Interviewer: The starting design is a nanobody (VHH) against a DUF551 domain-containing protein from Haemophilus.

The target: MTAPSLAYQDAMNGIAILYDALSNAENELDKLKNAWIKCSNKAPKVGQKIIFLNDESGDVDVGIVKRIEIEPNHHDVFALTFKYAVVTNKGGEYIGIATHWQPLPAPPNDE

The nanobody: QLQLQESGPGLVKPSETLSLTCTVSGGSVDDDDYVWGWIRQPPGKGLEWIGHIYNLENTKYNPSLENRVTISVDTSKNQFSLKLSSVTAADTAVYYCARISIDPGEEPHRGQGTLVTVSS

A model of the two together, with the target as the first chain:
């Protein structure tokens, strides 16, 4: 019985590299599918239409930012701490509070 | 070029209202990328946040002062103002106005400050 050939060892190394690449691609895909932005990291703009995690309902909703709740940073009074966004429907009616949000995807476009 | 300039009386009598105005040039007070704030530093003490206004109407005040403080905006003059009522000697401080970005990476801008002394 001979030890595994160099060609076999090269094939096994190739499988390991492909497995790592697949794992990395799956991780990047999960990031894209779950790319929530915390309001404390980057606040949405007033008037912006957003996908948001609705703290009132527990659901993922869509709405328009009516205002952003902001206070000074407790460690630096010349800096800000963002708490949440107040979100409304198209008619201006309150629908919830967002602490996490995403921009809307572009509409499908064949061009 | 952005400039913030505090103006108002340097001497205010006890029980009266302290009134300051911040004049903004090189920018606009209705810019919703920014929060417009008032901060003070009493002699020998640290900085104290007084309050701020965002998007022309969303005001927040330091709870220790909130029953005495009003911040307002005059877009026609590109100014925002501070009124602090019923002042005492404890309100003697250097008062600063500031423009603070909602983008955490952008540096804030403040005026040079103006000393207000509360004394009879």
């Amino acid at each position: 019985m001979t030890a595994p050939s160099l060609a076999y060892q090269d094939a096994m190394n190739g499988i390991a590299i492909l497995y790592d690449a697949l794992s990395n691609a799956e991780n990047e895909l999960d990031k894209l599918k779950n790319a929530w932005i915390k309001c404390s990291n980057k606040a949405p703009k007033v008037g912006q239409k957003i996908i948001f995690l609705n703290d009132e309902s527990g659901d993922v909703d869509v709405g328009i930012v009516k205002r952003i709740e902001i206070e000074p940073n407790h460690h630096d009074v010349f800096a800000l701490t963002f708490k949440y966004a107040v979100v409304t429907n198209k008619g201006g009616e309150y629908i919830g509070i967002a602490t996490h949000w995403q921009p809307l995807p572009a509409p499908p476009n064949d061009e | 070029q952005l400039q913030l300039q505090e103006s108002g009386p340097g001497l205010v009598k006890p029980s009266e209202t302290l009134s300051l105005t911040c004049t903004v040039s090189g920018g606009s007070v209705d810019d919703d990328d920014y929060v417009w704030g008032w901060i003070r530093q009493p002699p020998g003490k640290g900085l104290e946040w007084i309050g701020h206004i965002y998007n022309l109407e969303n005001t927040k005040y330091n709870p220790s002062l909130e029953n005495r403080v009003t911040i307002s905006v005059d877009t026609s003059k590109n100014q925002f103002s501070l009124k602090l009522s019923s002042v005492t000697a404890a309100d003697t401080a250097v008062y600063y106005c500031a423009r603070i970005s909602i983008d955490p990476g952008e540096e804030p801008h403040r005026g040079q400050g103006t000393l207000v002394t509360v004394s009879s």

How does it sit?

Designer: Its framework residues I39, L47, W49 and R110 cover a patch formed by target P72, V77 and F78. From CDR3, A98, I100 and P108 also meet F78. V35 in CDR1 and H52 and Y54 in CDR2 rest on the target's strands, while D33 and K60 form salt bridges with target K45 and E69. Numbering runs sequentially along each chain, without an antibody scheme. All structures and binding effects here are computed, not measured.

Interviewer: What does D33K+I100Y do? D33 pairs with target K45, and I100 lies against target F78, A79 and L80.

Designer: It is predicted to destabilize the complex relative to the reference, our best design so far, and no reliable pose emerges. Lysine facing K45 would turn attraction into repulsion, though the bulky tyrosine may contribute.

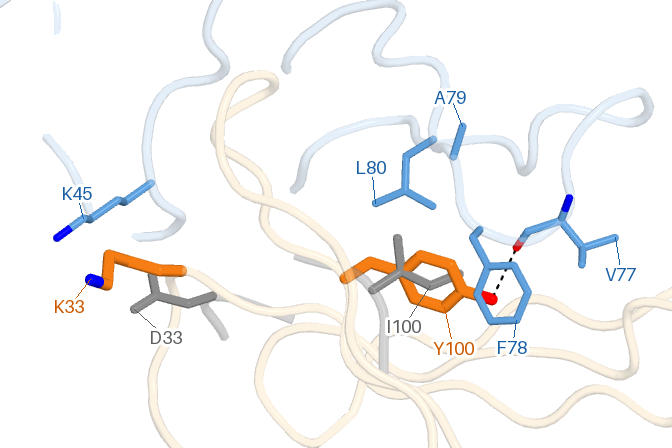
D33K+I100Y near target K45, F78 and L80, with old side chains gray, new ones orange and target residues blue. Here and below, any dashes link polar atoms that lie close in one sampled model; the discussion ignores those that don't recur across predictions.

Interviewer: And V35M+N58R+I100L? V35 and I100 share target L80, while N58 grazes target R67 and I68.

Designer: Predicted affinity is much lower, and the mutant cannot be placed with confidence. Reshaping both side chains around L80 may spoil the fit, but the three changes cannot be separated.

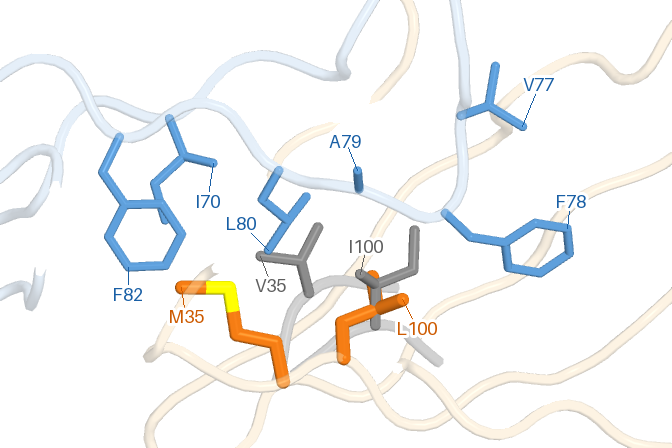
V35M and I100L beside target I70, F78 and L80.

Interviewer: Y54 rests on target I68, and K60 pairs with target E69. How does Y54P+K60R fare?

Designer: Its predicted affinity is lower, with no dependable pose. Arginine keeps the charge, so I suspect the proline, which removes an aromatic ring and constrains the CDR2 backbone.

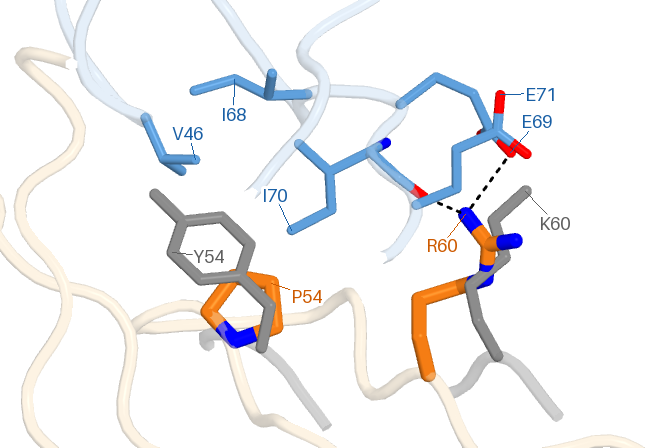
Y54P+K60R with target I68, E69 and I70.

Interviewer: Y54F+N58W+I102V alters that same tyrosine, the lightly engaged N58, and I102, which skims target I70, L80 and F82. What happens?

Designer: Predicted affinity is about the same, so the reference stays. F54 meets target I70, W58 target R67, and V102 target F82. These contacts bring no evident net benefit.

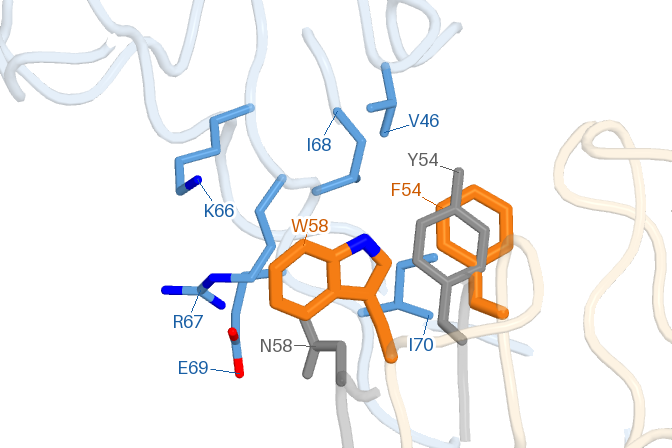
Y54F and N58W near target R67, I68 and I70.

Interviewer: What about D32W+I102L? D32 only brushes target V46, and I102 has those same loose contacts.

Designer: The modelled stability is essentially unchanged. W32 settles against V46 and L102 against target F82, so added hydrophobic contact apparently does not suffice here.

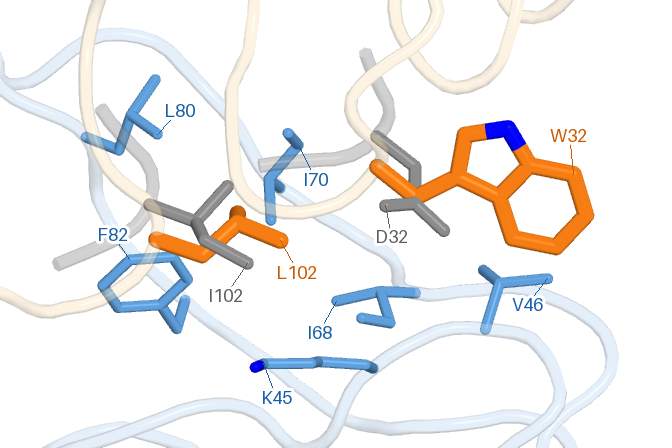
D32W+I102L beside target K45, V46 and F82.

Interviewer: D33I+V35Y replaces the partners of target K45 and L80. What follows?

Designer: It is predicted to destabilize the complex greatly, leaving no trustworthy pose. Isoleucine cannot form the salt bridge, and tyrosine may be too large for the space beside L80.

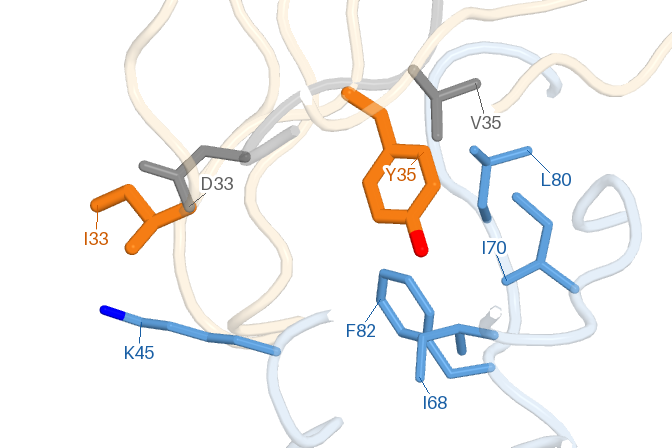
D33I+V35Y with target K45, I70 and L80.

Interviewer: Take K60V+I102L, which changes the partner of target E69 and the loosely seated I102.

Designer: Predicted affinity holds roughly level, and neither change is kept. V60 loses the salt bridge and scarcely reaches target I70, L102 contacts target F82, and I100 leaves target A79. Either that bridge matters little or the leucine compensates.

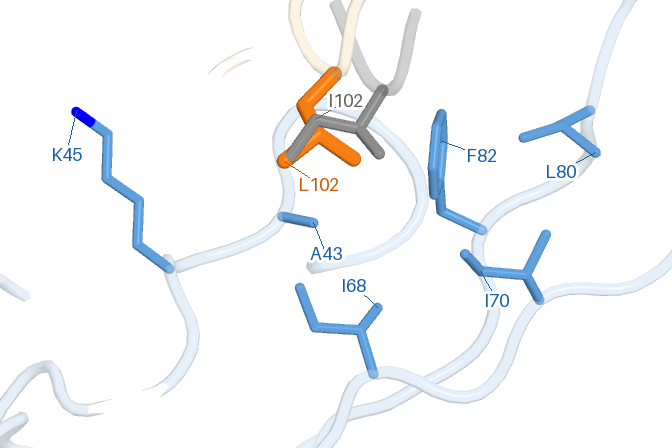
I102L among target I70, L80 and F82.

Interviewer: In CDR2, H52 leans on target I70 and Y54 on target I68. What comes of H52R+Y54W?

Designer: Lower predicted affinity, and an uncertain placement. A long charged side chain and a larger ring may fit these hydrophobic strand residues poorly, though either could be responsible.

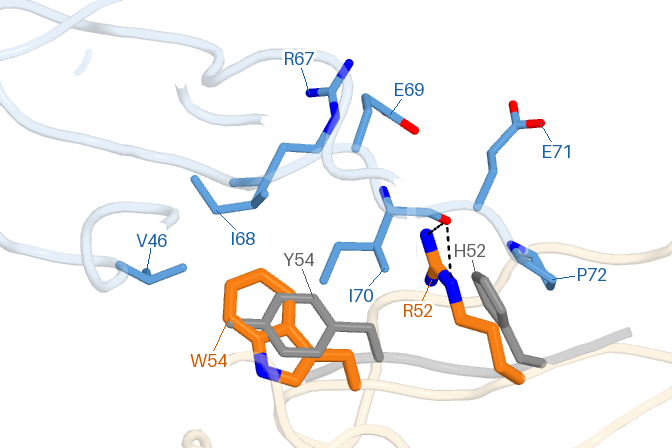
H52R+Y54W along target I68, E69 and I70.

Interviewer: And D32L+P104A? D32 is just within reach of target V46, as P104 is of target N41.

Designer: This mutant is predicted to stabilize the complex greatly and becomes the reference. L32 lies against target K45. A104 contacts N41, and backbone-to-backbone hydrogen bonds now join A104 to N41 and I102 to target A43. Framework Y96 gains contact with target F78 as I100 loses it. Proline has no backbone NH and restricts loop shape, so removing it plausibly lets CDR3 align with the target loop. L32 may share the credit.

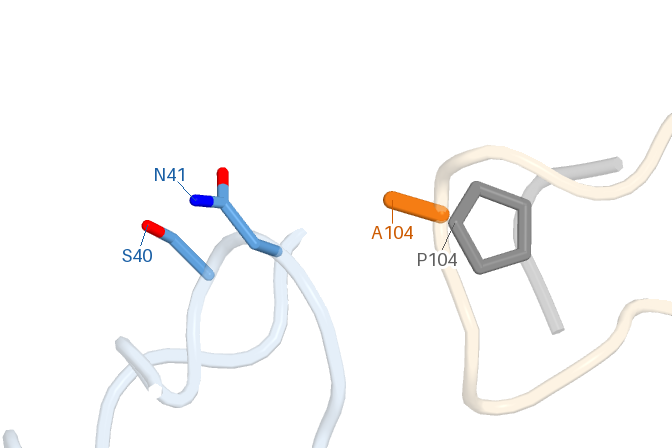
P104A beside target S40 and N41.

Interviewer: In this reference, I100 touches target L80, while I102 bonds to target A43 and contacts A43, K45 and F82. What does I100L+I102V do?

Designer: Predicted affinity is far lower. L100 reaches target F78 as well as L80, but V102 retains only F82, and L32 comes away from K45. Losing the hold on the target loop probably outweighs the added contact.

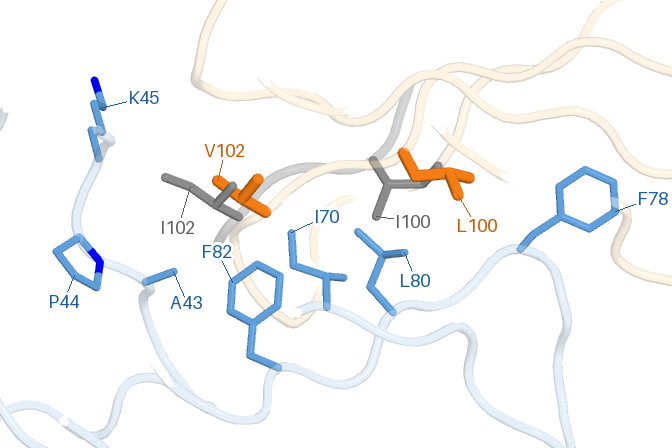
I100L+I102V with target A43, K45, F78, L80 and F82.

Interviewer: S101R+I102L changes that same isoleucine and its neighbor S101, which grazes target F82. The result?

Designer: A large predicted destabilization. R101 hardly reaches target L80, and L102 shifts to target I70, without the A43 hydrogen bond. Y54 loses target I70 and Y96 loses target F78. CDR3 seems to be displaced, possibly by the long arginine.

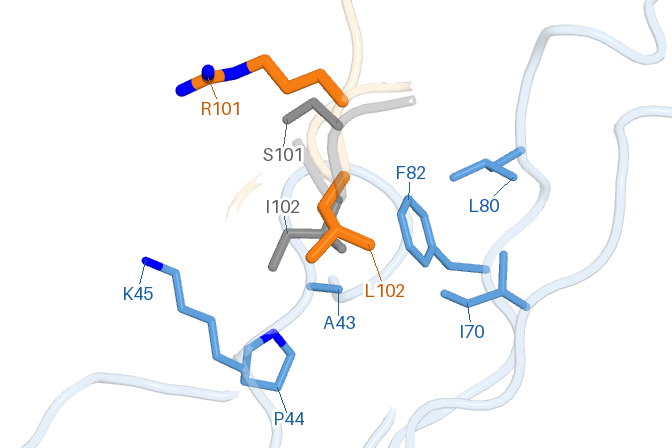
S101R+I102L near target A43, I70, L80 and F82.

Interviewer: How about I100F+S101D, at the positions touching target L80 and skimming target F82?

Designer: Predicted affinity is much lower, although F100 spans target F78, A79 and L80, and N55 gains target V46. D101 stays marginal, and I102 loses target K45. The contacts do not readily explain so large a drop; the ring or the new charge may strain the loop.

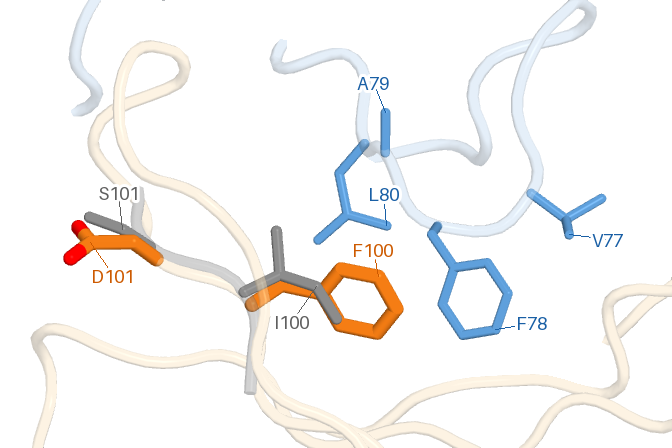
I100F+S101D beside target F78, A79 and L80.

Interviewer: V35 and I100 both rest on target L80. What happens with V35L+I100V?

Designer: Predicted affinity is higher, and both changes enter the reference. L35 spans target I70, L80 and F82, while V100 keeps L80. Nearby, H52 moves from I70 to L80, K60 gains I70, Y54 loses it, and W49 loses target V77. E107 also comes near the like-charged target D76. Enlarging one side chain while trimming the other may improve the fit around L80.

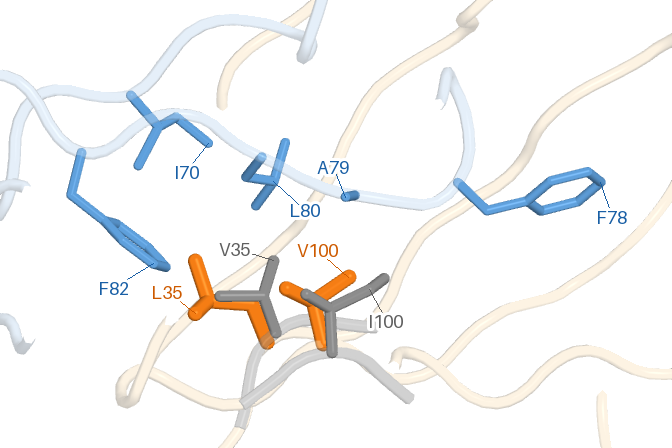
V35L+I100V around target I70, L80 and F82.

Interviewer: D33 still pairs with target K45. Y54 now contacts target V46 and I68 and hydrogen-bonds to the V46 backbone. What of D33R+Y54W?

Designer: It is predicted to destabilize the complex severely, and no pose is convincing. Arginine would put a positive charge beside K45, and tryptophan lacks the tyrosine hydroxyl, so both polar contacts may be lost.

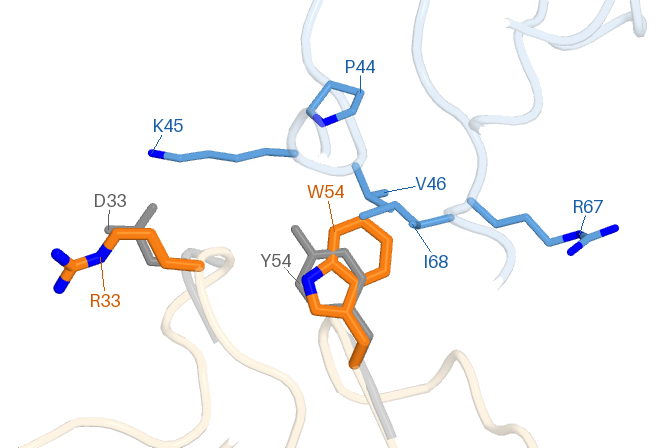
D33R+Y54W laid onto the reference's pose, near target K45, V46 and I68.

Interviewer: Consider L35V+S101A+A104P. L35 covers target I70, L80 and F82, S101 brushes F82, and A104 bonds to target N41.

Designer: Predicted affinity falls steeply. V35 keeps only L80, A101 makes little contact, and P104 loses the backbone bond. Y54 also loses its hydrogen bond, and L32 slips from target K45 to V46. Proline's missing NH is a likely cause, though this mutant does not isolate it.

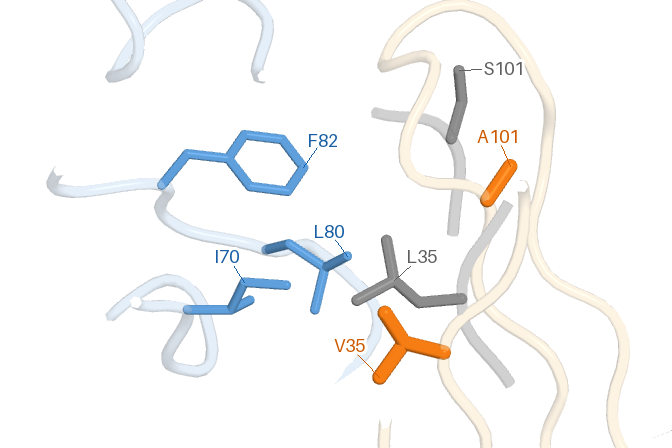
L35V and S101A with target I70, L80 and F82.

Interviewer: And V29I+L35V+I102L? V29 has no steady target contact, L35 covers those strand residues, and I102 bonds to target A43 and touches A43 and K45.

Designer: The combination is predicted to stabilize the complex and becomes the reference. L102 keeps the bond and both contacts while adding target I68 and F82. V35 touches target I70 and L80, H52 and Y54 regain I70 as K60 stops packing there, and I29 makes no lasting contact. Leucine may help by bridging the target's loop and strands. Earlier mutants containing it show no gain, so its surroundings probably matter.

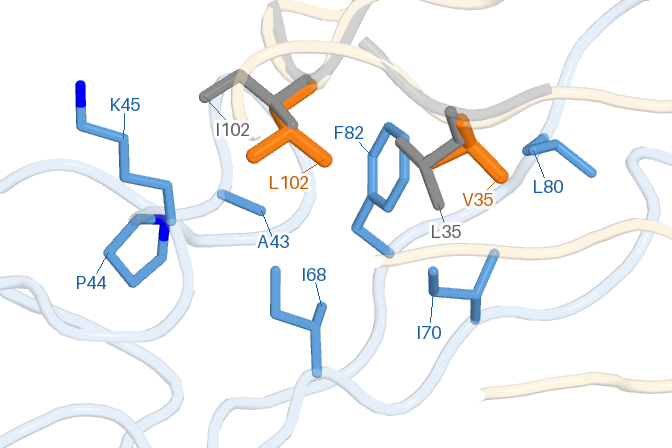
L35V and I102L among target A43, K45, I68, L80 and F82.

Interviewer: H52 now sits on target I70 and L80, and P108 on target F78 and A79. What does H52F+P108M give?

Designer: Much lower predicted affinity, without a reliable pose. Although both new residues are hydrophobic, the fit may depend on histidine's smaller polar ring or proline's rigidity.

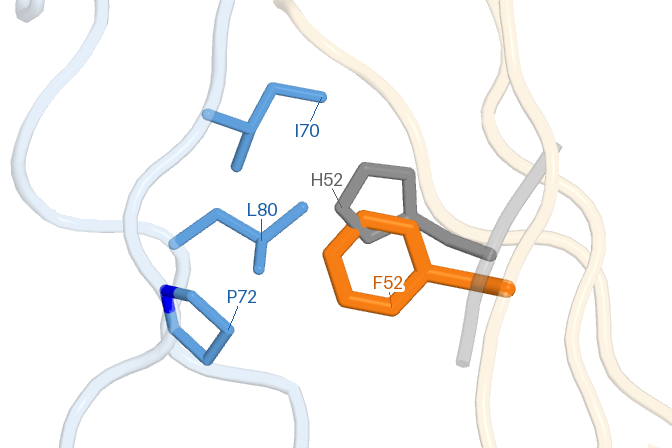
H52F beside target I70, P72 and L80.

Interviewer: Y54M+L102V+A104E changes the residues that hydrogen-bond to the backbone of target V46, A43 and N41. How does it fare?

Designer: It is predicted to destabilize the complex strongly, and its placement is unresolved. Methionine lacks the hydroxyl, valine has less reach, and glutamate adds bulk and charge. Any of these could loosen the hold on the target loop.

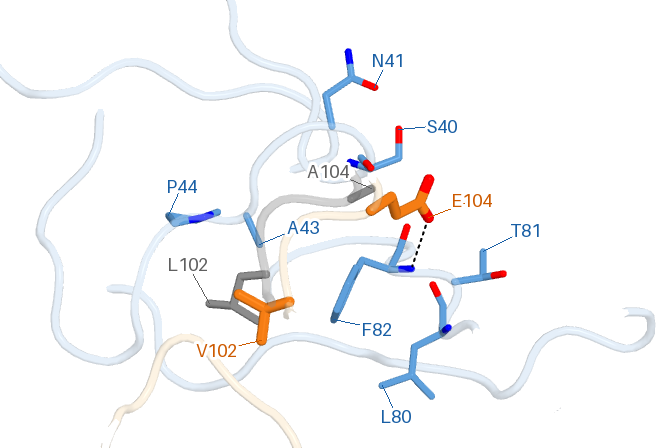
L102V and A104E near target N41, A43 and F82.

Interviewer: Which design is best overall?

Designer: The one carrying V29I+D32L+I100V+I102L+P104A. Its predicted affinity is far higher than the starting design's, and its interface is modelled with confidence.

Its sequence: QLQLQESGPGLVKPSETLSLTCTVSGGSIDDLDYVWGWIRQPPGKGLEWIGHIYNLENTKYNPSLENRVTISVDTSKNQFSLKLSSVTAADTAVYYCARVSLDAGEEPHRGQGTLVTVSS

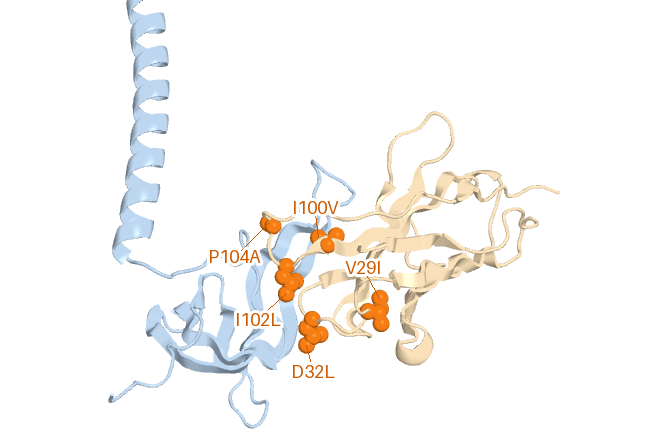
The whole final complex, with the target pale blue, the binder pale orange and side chains that differ from the start as orange spheres.

Interviewer: So what does this target want from a binder?

Designer: The predictions favor hydrophobic cover over two patches. Binder I39, L47, Y96, P108 and R110 surround the target's V77 and F78 patch, with W49 on nearby P72. On the strands, target I68, I70, L80 and F82 suit modest aliphatic side chains: valine or leucine at binder position 35, valine or isoleucine at 100, and leucine or isoleucine at 102, alongside H52 and Y54.

They also favor a CDR3 that pairs its backbone with target N41 and A43, with alanine at 104. Beside it, binder Y54 bonds to the backbone of target V46, while an acidic residue at 33 and leucine at 32 engage target K45. The salt bridge from binder K60 looks more negotiable.

The predictions disfavor mutants that remove the acid at 33, put proline at 54 or 104, place aromatic rings at 35 or 100, add charge at 101, or enlarge H52. Since every mutant combines changes, these preferences are inferences, and extra contacts alone do not guarantee higher predicted affinity.